# Fitting a minibinder to a Protein NO VEIN C-terminal domain-containing protein

How does a small helical protein hold a surface that is part oily and part charged? The site on this target, a Protein NO VEIN C-terminal domain-containing protein from Alphaproteobacteria, poses that problem. Exposed hydrophobic side chains lie along a helix among acidic and basic ones, with loops nearby. A binder has to cover the former without stranding the latter.

Target sequence: MTAQDPLMEFTGSSVNGLNEAPPLFLESAPVLSSDDNVRHEGLDRLVRKFDPADRDDRNRALGLSGEETILLFERKRLTDAGMPELAGKIRWVSQEDGDGAGYDIRSFDFSGYERLLEVKTTRGYQKTPFYLSRNELEFSEERPDAFRIVRLYDFARVPRAFELSPPLNKVVRIRPESYKASFA

Starting binder, 65 residues: SADEYVEIVRSLKIDPVEFAKAVARDTGGSERAIRSIERLGQSPDYTLEKGLERLREVLREALRQ

Co-folded model of the target and the binder:
């Protein structure tokens, strides 16, 4: 696994989206904090009712834009490092093969080992909650060596990103949110 | 505190007018108060900062109770 810490940035942005190449800052992930943050129970419930994670999860255009941003960033990263053959192998799996794989993008580190990226995009701040599907969580457990969540935040302005590596329960707090009911 | 919830709403990109209406509704705010919040959000000179300032006022009142 490649330990990447430097901020990587490329320039090129468009307000109207005609020529998309927004700058991107790759940062360290926030530290998982204690869950003892008691402020006001009624207002905390109200914030949860607005459910910003569901808002973002339902925004397909936002999700697609985030995936494309990371795709372009990964290609540039490898090309700039003198690895155009690896950059050429990068694949936008969610678009070309569908969502069943458990990740969006197949990329590579500088040693040529796989980086299997699940992109989660928000216009909110760094700690805005997001949803994981069961398929994504299970894949993170099957391929902890390669699976990464790439969190894009503040996307509408100057997008910033960080990566989360499995085991995911050490880096975020995961809570089940729904149940599928069936007759089988 | 009121200031903490204003920053939470700002940071999560929650609509401050909708949140303020929900707070007022949940804390027994009058129909006049809720309508005043709605009118602010529909104003042609509405800005995010105006919405956040009204939310701060609503939160200060709600937390005082």
């Amino acid at each position: 696994m490649t330990a990447q810490d430097p901020l990587m940035e490329f320039t090129g942005s468009s307000v109207n989206g005609l020529n998309e190449a927004p700058p991107l800052f790759l940062e360290s992930a926030p530290v998982l904090s204690s869950d003892d943050n008691v402020r006001h129970e009624g207002l905390d419930r109200l914030v949860r009712k607005f459910d910003p994670a569901d808002r973002d999860d339902r925004n397909r255009a936002l999700g697609l834009s985030g995936e494309e941003t990371i795709l372009l960033f990964e290609r540039k990263r490898l090309t700039d490092a003198g690895m155009p053959e690896l950059a050429g192998k990068i694949r936008w799996v969610s678009q070309e093969d569908g969502d069943g794989a458990g990740y969006d993008i197949r990329s590579f580190d500088f040693s040529g080992y796989e980086r299997l990226l699940e992109v989660k995009t928000t216009r909110g701040y760094q700690k805005t909650p997001f949803y994981l599907s069961r398929n994504e969580l299970e894949f993170s457990e099957e391929r902890p060596d390669a699976f990464r969540i790439v969190r894009l935040y503040d996307f509408a302005r100057v997008p910033r990103a960080f990566e989360l590596s499995p085991p995911l329960n050490k880096v975020v707090r995961i809570r089940p949110e729904s149940y599928k009911a069936s007759f089988a | 505190s009121a200031d903490e919830y204003v920053e939470i709403v700002r940071s999560l990109k929650i609509d401050p007018v909708e949140f303020a209406k929900a707070v007022a509704r949940d804390t027994g705010g009058s129909e006049r108060a809720i309508r005043s919040i709605e009118r602010l959000g529909q104003s042609p000179d509405y800005t995010l900062e105006k919405g956040l300032e009204r939310l701060r006022e609503v939160l200060r009142e709600a937390l005082r109770q």

Nothing here is measured in a lab: every structure and every outcome is a computer prediction. Each step mutates the parent sequence, meaning the best design so far, and is judged against it. Mutations are always in the binder.

## The first two helices

Step 1. What happens with Y5→E + L12→F, both in helix 1?

Result: The pair is predicted to be strongly deleterious. In the parent sequence, Y5 lies against target R39, H40, L43 and V47 and hydrogen-bonds to D44 and the H40 backbone. L12 nestles against target P52, Y125 and T128, its backbone hydrogen-bonded to R55. The variant has no reliable bound structure. Glutamate may be repelled by D44, and phenylalanine may crowd its site, but the two effects cannot be separated.

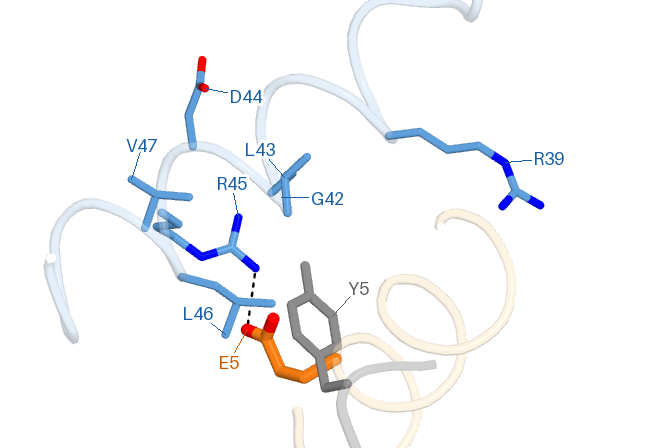
Y5→E near target R39, L43, D44 and V47, with the old side chain gray, the new one orange and target residues blue. Throughout, dashed lines are the polar contacts of just the one model drawn; the text counts only contacts that most of the models share.

Step 2. How does E18→Y + F19→N fare in helix 2?

Result: Affinity is expected to fall sharply. Binder E18 normally touches target F50, while F19 covers L46, V47 and F50. The variant cannot be placed on the target with confidence. Putting a small amide against that hydrophobic patch is a plausible cause, though the tyrosine may contribute.

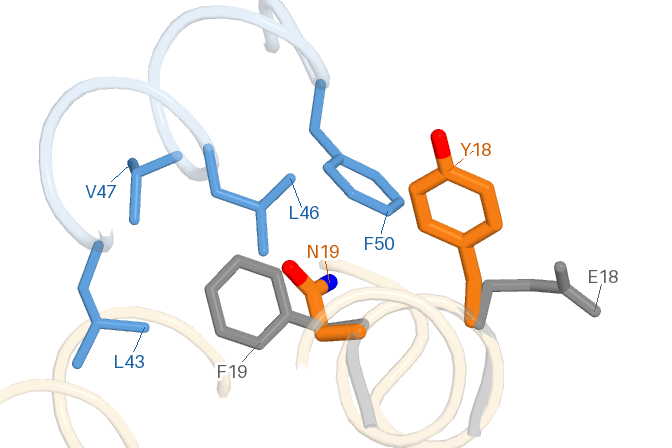
E18→Y + F19→N, overlaid on the parent pose, with target L43, L46, V47 and F50.

Step 3. What does S11→N do in helix 1?

Result: It is predicted to be beneficial and joins the parent sequence. Like serine, asparagine rests on target Y125 and forms a backbone-to-backbone hydrogen bond with it. Elsewhere, binder E4 gains a contact with target R39. The larger amide may sit better against the tyrosine, but the unchanged local contacts do not explain the gain.

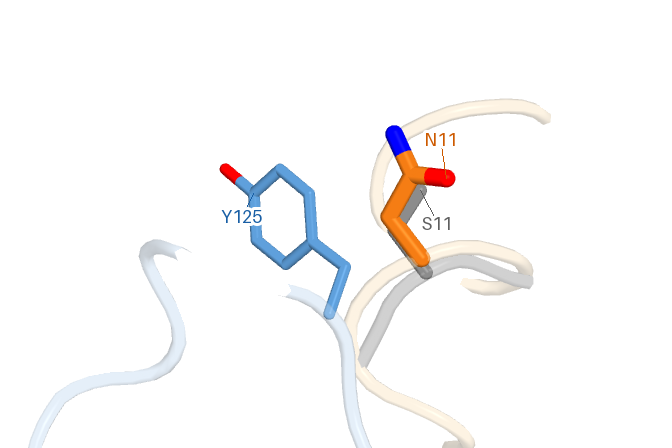
S11→N beside target Y125.

## Facing the target helix

Step 4. What follows from I8→N + A22→I + L59→F, in helices 1, 2 and 4?

Result: A large loss of affinity is predicted, with no dependable binding mode. In the parent sequence, I8 touches target V47, A22 meets L46 and F50, and L59 meets L43. One hydrophobic contact turns polar and two become bulkier, so either lost packing or crowding could be responsible.

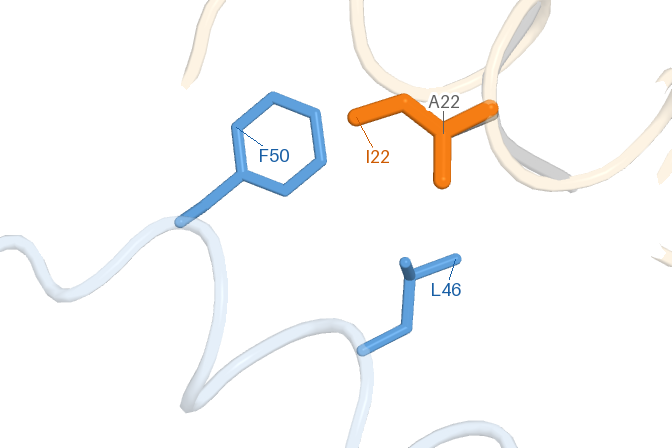
A22→I, overlaid on the parent pose, with target L46 and F50.

Step 5. What about Y5→Q by itself?

Result: This single mutation is predicted to be highly deleterious, leaving the complex uncertain. Binder Y5 lies against target R39, H40, L43, D44 and V47 and makes its two hydrogen bonds. Glutamine can also form hydrogen bonds, but it lacks the broad ring, which suggests that polarity alone is not enough.

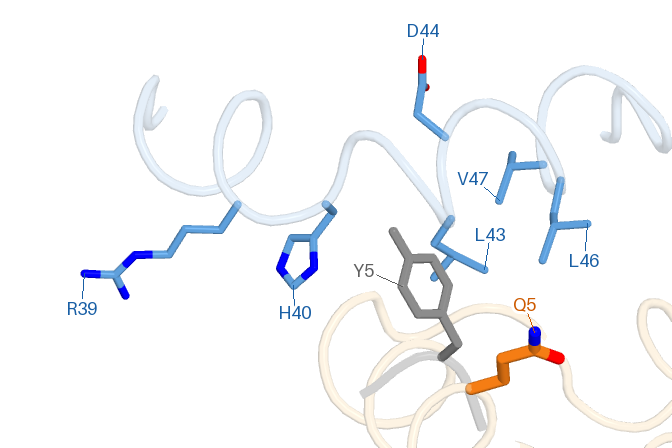
Y5→Q with target R39, H40, L43, D44 and V47.

## The connecting loop and helix 1

Step 6. How does the loop after helix 1 respond to K13→N?

Result: The mutation is predicted to be neutral, so K13 stays. Both residues hydrogen-bond to target R55 through their backbone. Asparagine adds a contact with target R123, while binder E4 loses its contact with R39. A backbone bond needs no particular side chain, which may explain the tolerance.

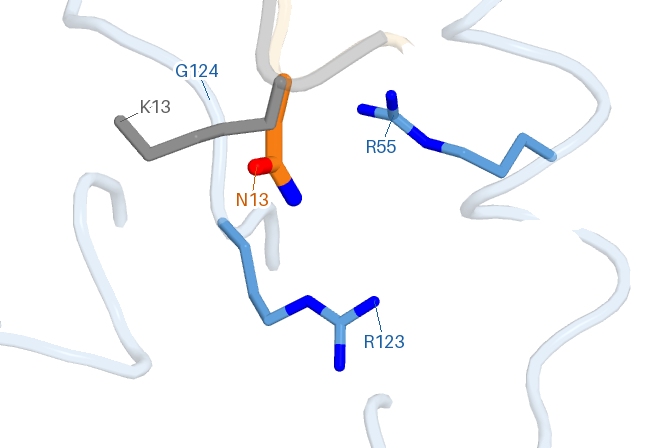
K13→N near target R55, R123 and G124.

Step 7. What is the effect of Y5→H?

Result: It is expected to reduce affinity greatly, and no clear bound arrangement emerges. Histidine is aromatic and can form hydrogen bonds, but it is shorter than tyrosine. It may be unable to cover target L43 while also reaching D44 and the H40 backbone.

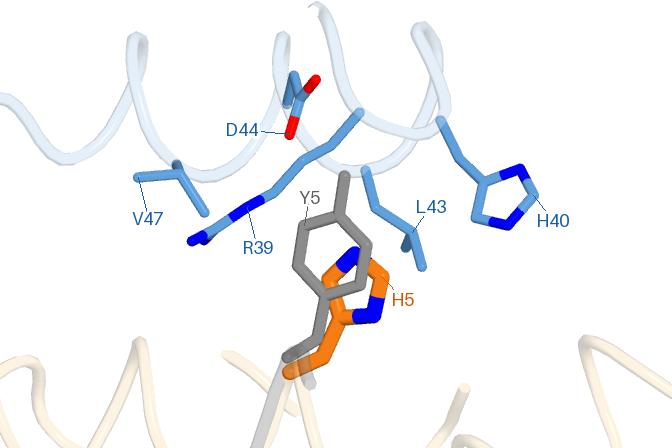
Y5→H with target R39, H40, L43, D44 and V47.

Step 8. Where does E4→D + Y5→M + I14→V lead?

Result: Together these are predicted to be severely deleterious, with no trustworthy placement. Binder E4, which touches target R39, and loop residue I14, which touches F50, each lose a carbon. Methionine cannot reproduce the hydrogen bonds of Y5. That loss is a likely cause, although it is not isolated here.

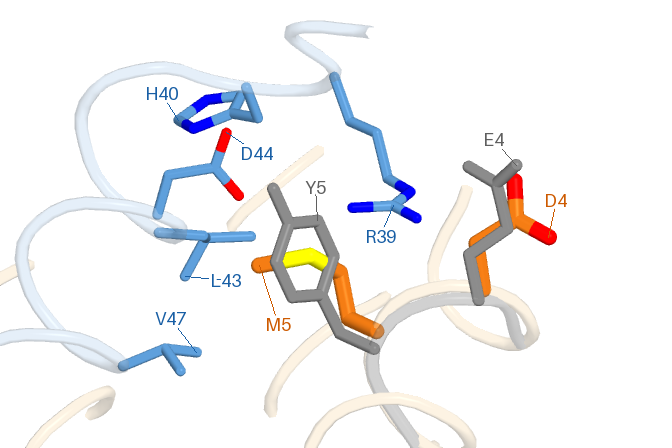
Y5→M + E4→D, overlaid on the parent pose, with target R39, H40, L43, D44 and V47.

Step 9. And Y5→I alone?

Result: Predicted affinity drops steeply, and the binder's position becomes uncertain. Isoleucine is hydrophobic enough for target L43 and V47, but its side chain offers nothing to D44 or the H40 backbone. Taken with glutamine and histidine, this suggests that the site wants tyrosine's ring, reach and hydroxyl together.

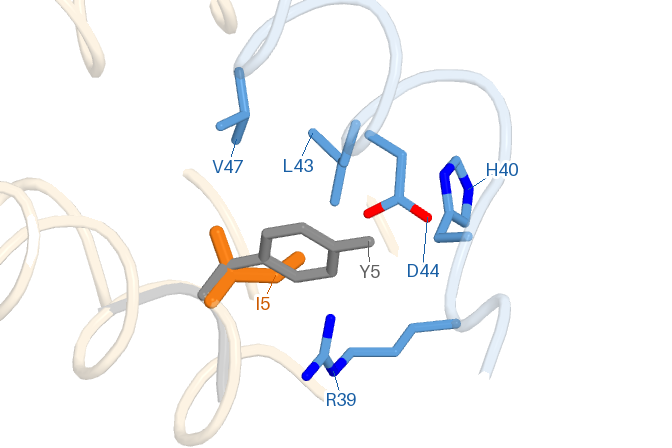
Y5→I, overlaid on the parent pose, with target R39, H40, L43, D44 and V47.

## Helix 2 and its neighbors

Step 10. What comes of D15→N + V23→H, in the loop and helix 2?

Result: The pair is expected to enhance affinity, and both mutations are carried forward. Position 15 makes no steady target contact before or after. V23 touches target L46, whereas H23 touches L43, which binder F19 now reaches too. Meanwhile binder E4 loses its contact with R39, and Y5 loses R39 and V47. Better coverage of L43 may help, but so might removing the charge at position 15.

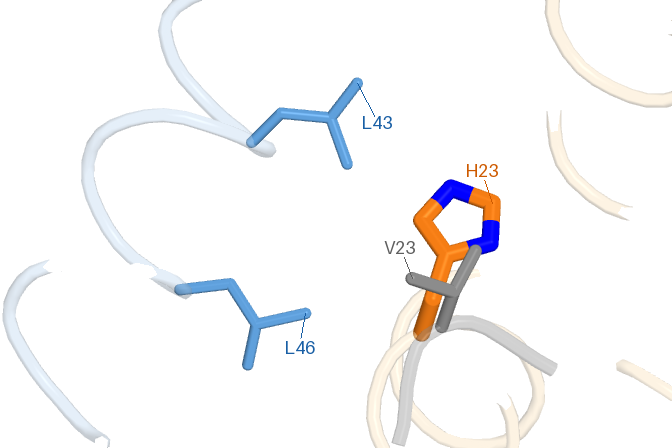
V23→H beside target L43 and L46.

Step 11. What does F19→Y do in helix 2?

Result: It is predicted to be strongly deleterious, with no convincing complex. Binder F19 sits among target L43, L46, V47 and F50, and tyrosine adds only a hydroxyl. That group probably lacks room or a hydrogen-bond partner in such hydrophobic surroundings. The residue favored at position 5 thus appears poorly suited here.

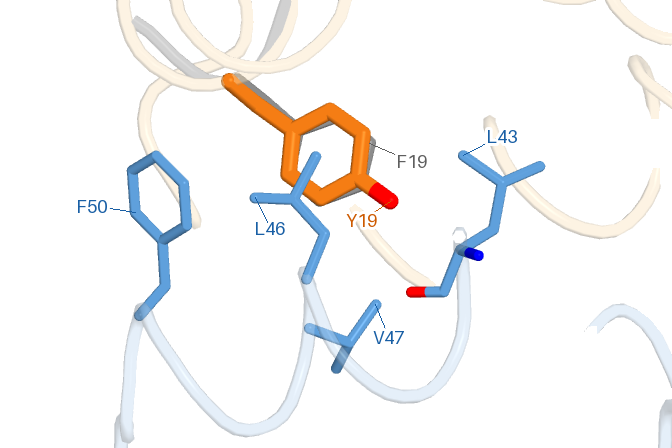
F19→Y, overlaid on the parent pose, with target L43, L46, V47 and F50.

Step 12. How does I14→M + E18→F + A22→M turn out?

Result: The trio is expected to reduce affinity substantially, and the binder finds no secure position. All three original residues touch target F50, and A22 also touches L46. Longer or bulkier hydrophobic side chains may compete for the same space, though none is tested separately.

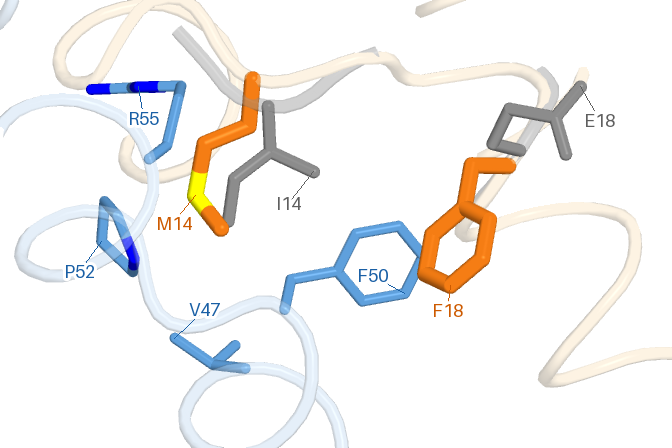
I14→M + E18→F, overlaid on the parent pose, with target V47, F50, P52 and R55.

## Across both helices and the loop

Step 13. What happens with Y5→W + I14→V + E18→K?

Result: The combination is predicted to be very deleterious, and its bound structure is unreliable. Tryptophan puts a larger ring, without a hydroxyl, where Y5 meets target H40, L43 and D44. Beside target F50, valine trims binder I14 and lysine reverses the charge of E18. The tryptophan may fit badly, but any of the three could contribute.

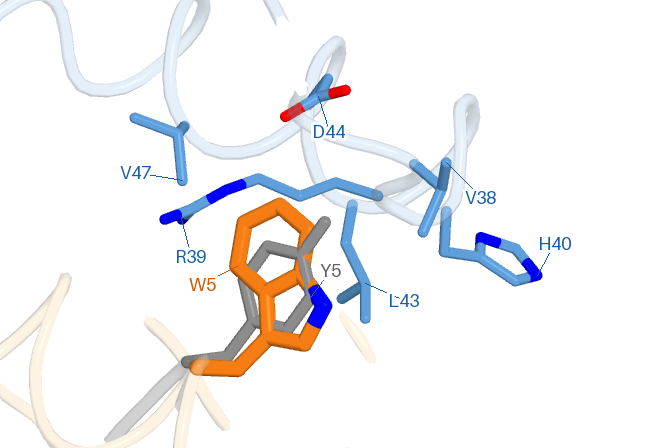
Y5→W with target R39, H40, L43, D44 and V47.

Step 14. What about I8→N + F19→L?

Result: Affinity is expected to be far lower, with no well-defined complex. Asparagine replaces the hydrophobic contact of binder I8 with target V47. Leucine keeps position 19 nonpolar but offers less surface to target L43, L46, V47 and F50. Both plausibly thin the cover over V47.

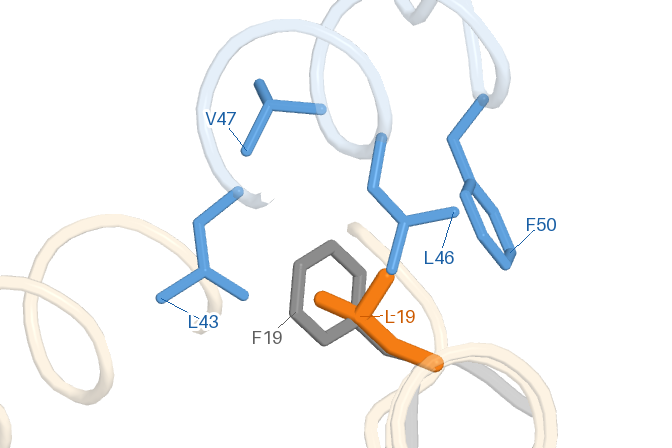
F19→L, overlaid on the parent pose, with target L43, L46, V47 and F50.

Step 15. What is the outcome of I8→L + K13→R + A22→G?

Result: This set is predicted to be beneficial and becomes the parent sequence. Binder R13 keeps the backbone hydrogen bond to target R55, and adds a hydrogen bond to the R123 backbone and a salt bridge with D154. L8 only grazes target V47 and Y125, where I8 sat against V47. G22 just brushes L46, where A22 met both L46 and F50. Binder D26 also gains a salt bridge with target K49.

Arginine's long reach and multiple hydrogen-bond donors offer an attractive explanation, and glycine might let helix 2 settle closer. Still, the credit belongs to the three together.

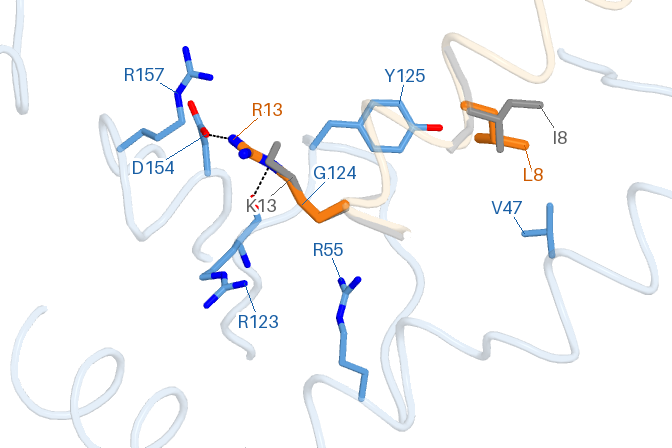
K13→R + I8→L with target V47, R55, R123, Y125 and D154.

Step 16. How does Y5→H + E18→R + F19→I fare?

Result: It is predicted to be deleterious by a wide margin, leaving the binding mode unresolved. Histidine again replaces the tyrosine bonded to target H40 and D44, a change already costly alone. Isoleucine removes the ring covering target L43, L46, V47 and F50, and arginine puts a positive charge beside F50. These may add to the damage.

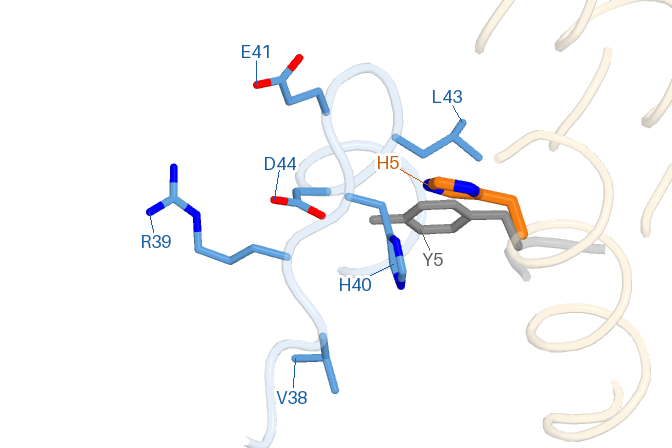
Y5→H with target R39, H40, L43 and D44.

Step 17. What follows from L8→S + R13→K + E18→M?

Result: A major reduction in affinity is expected, with no reliable placement. Serine removes the hydrophobic side chain near target V47 and Y125, and methionine replaces the glutamate touching F50. Lysine may lose the links of R13 to target R123 and D154. However, earlier parent sequences form confident complexes with K13, so that reversal is unlikely to be the whole explanation.

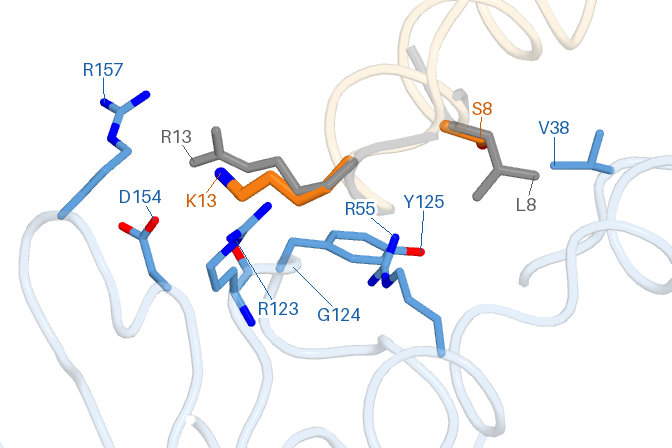
R13→K + L8→S, overlaid on the parent pose, with target R55, R123, Y125 and D154.

## The whole interface

The best design comes from step 15 and carries I8→L + S11→N + K13→R + D15→N + A22→G + V23→H. It is predicted to be far better than the starting binder, with a confidently modelled interface.

Final sequence: SADEYVELVRNLRINPVEFAKGHARDTGGSERAIRSIERLGQSPDYTLEKGLERLREVLREALRQ

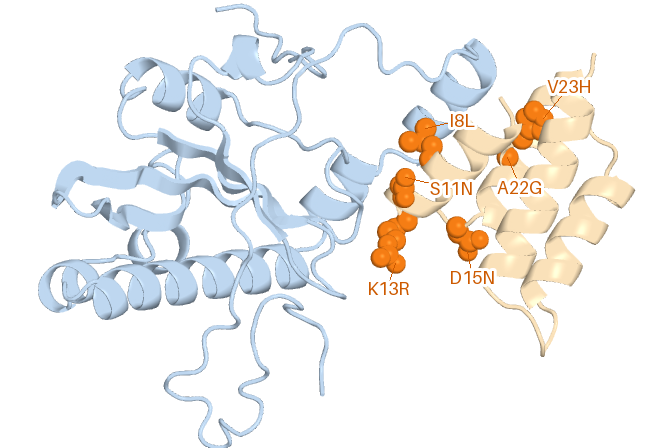
The final complex, with the target pale blue, the binder pale orange and side chains that differ from the start as orange spheres.

The predictions most clearly favor two aromatic residues in the binder. Position 5 wants tyrosine, packing against target L43 while hydrogen-bonding to D44 and the H40 backbone. Position 19 wants phenylalanine, covering target L43, L46, V47 and F50. Every variant that replaces either is predicted to be far worse. Around them, binder I14 and E18 flank F50, while H23, L59 and L63 gather around L43.

Toward the target's loops, the favored design places N11 against Y125 and L12 against P52, Y125 and T128. The backbones of L12 and R13 hold target R55. Salt bridges join binder R13 to D154 and binder D26 to K49, although neither is tested alone.

The predictions argue against losing the tyrosine at position 5 or adding a hydroxyl at position 19. More tentatively, since these changes appear only in combinations, they favor keeping position 8 hydrophobic and position 22 small, leaving I14 and E18 in place, and avoiding extra bulk around target F50.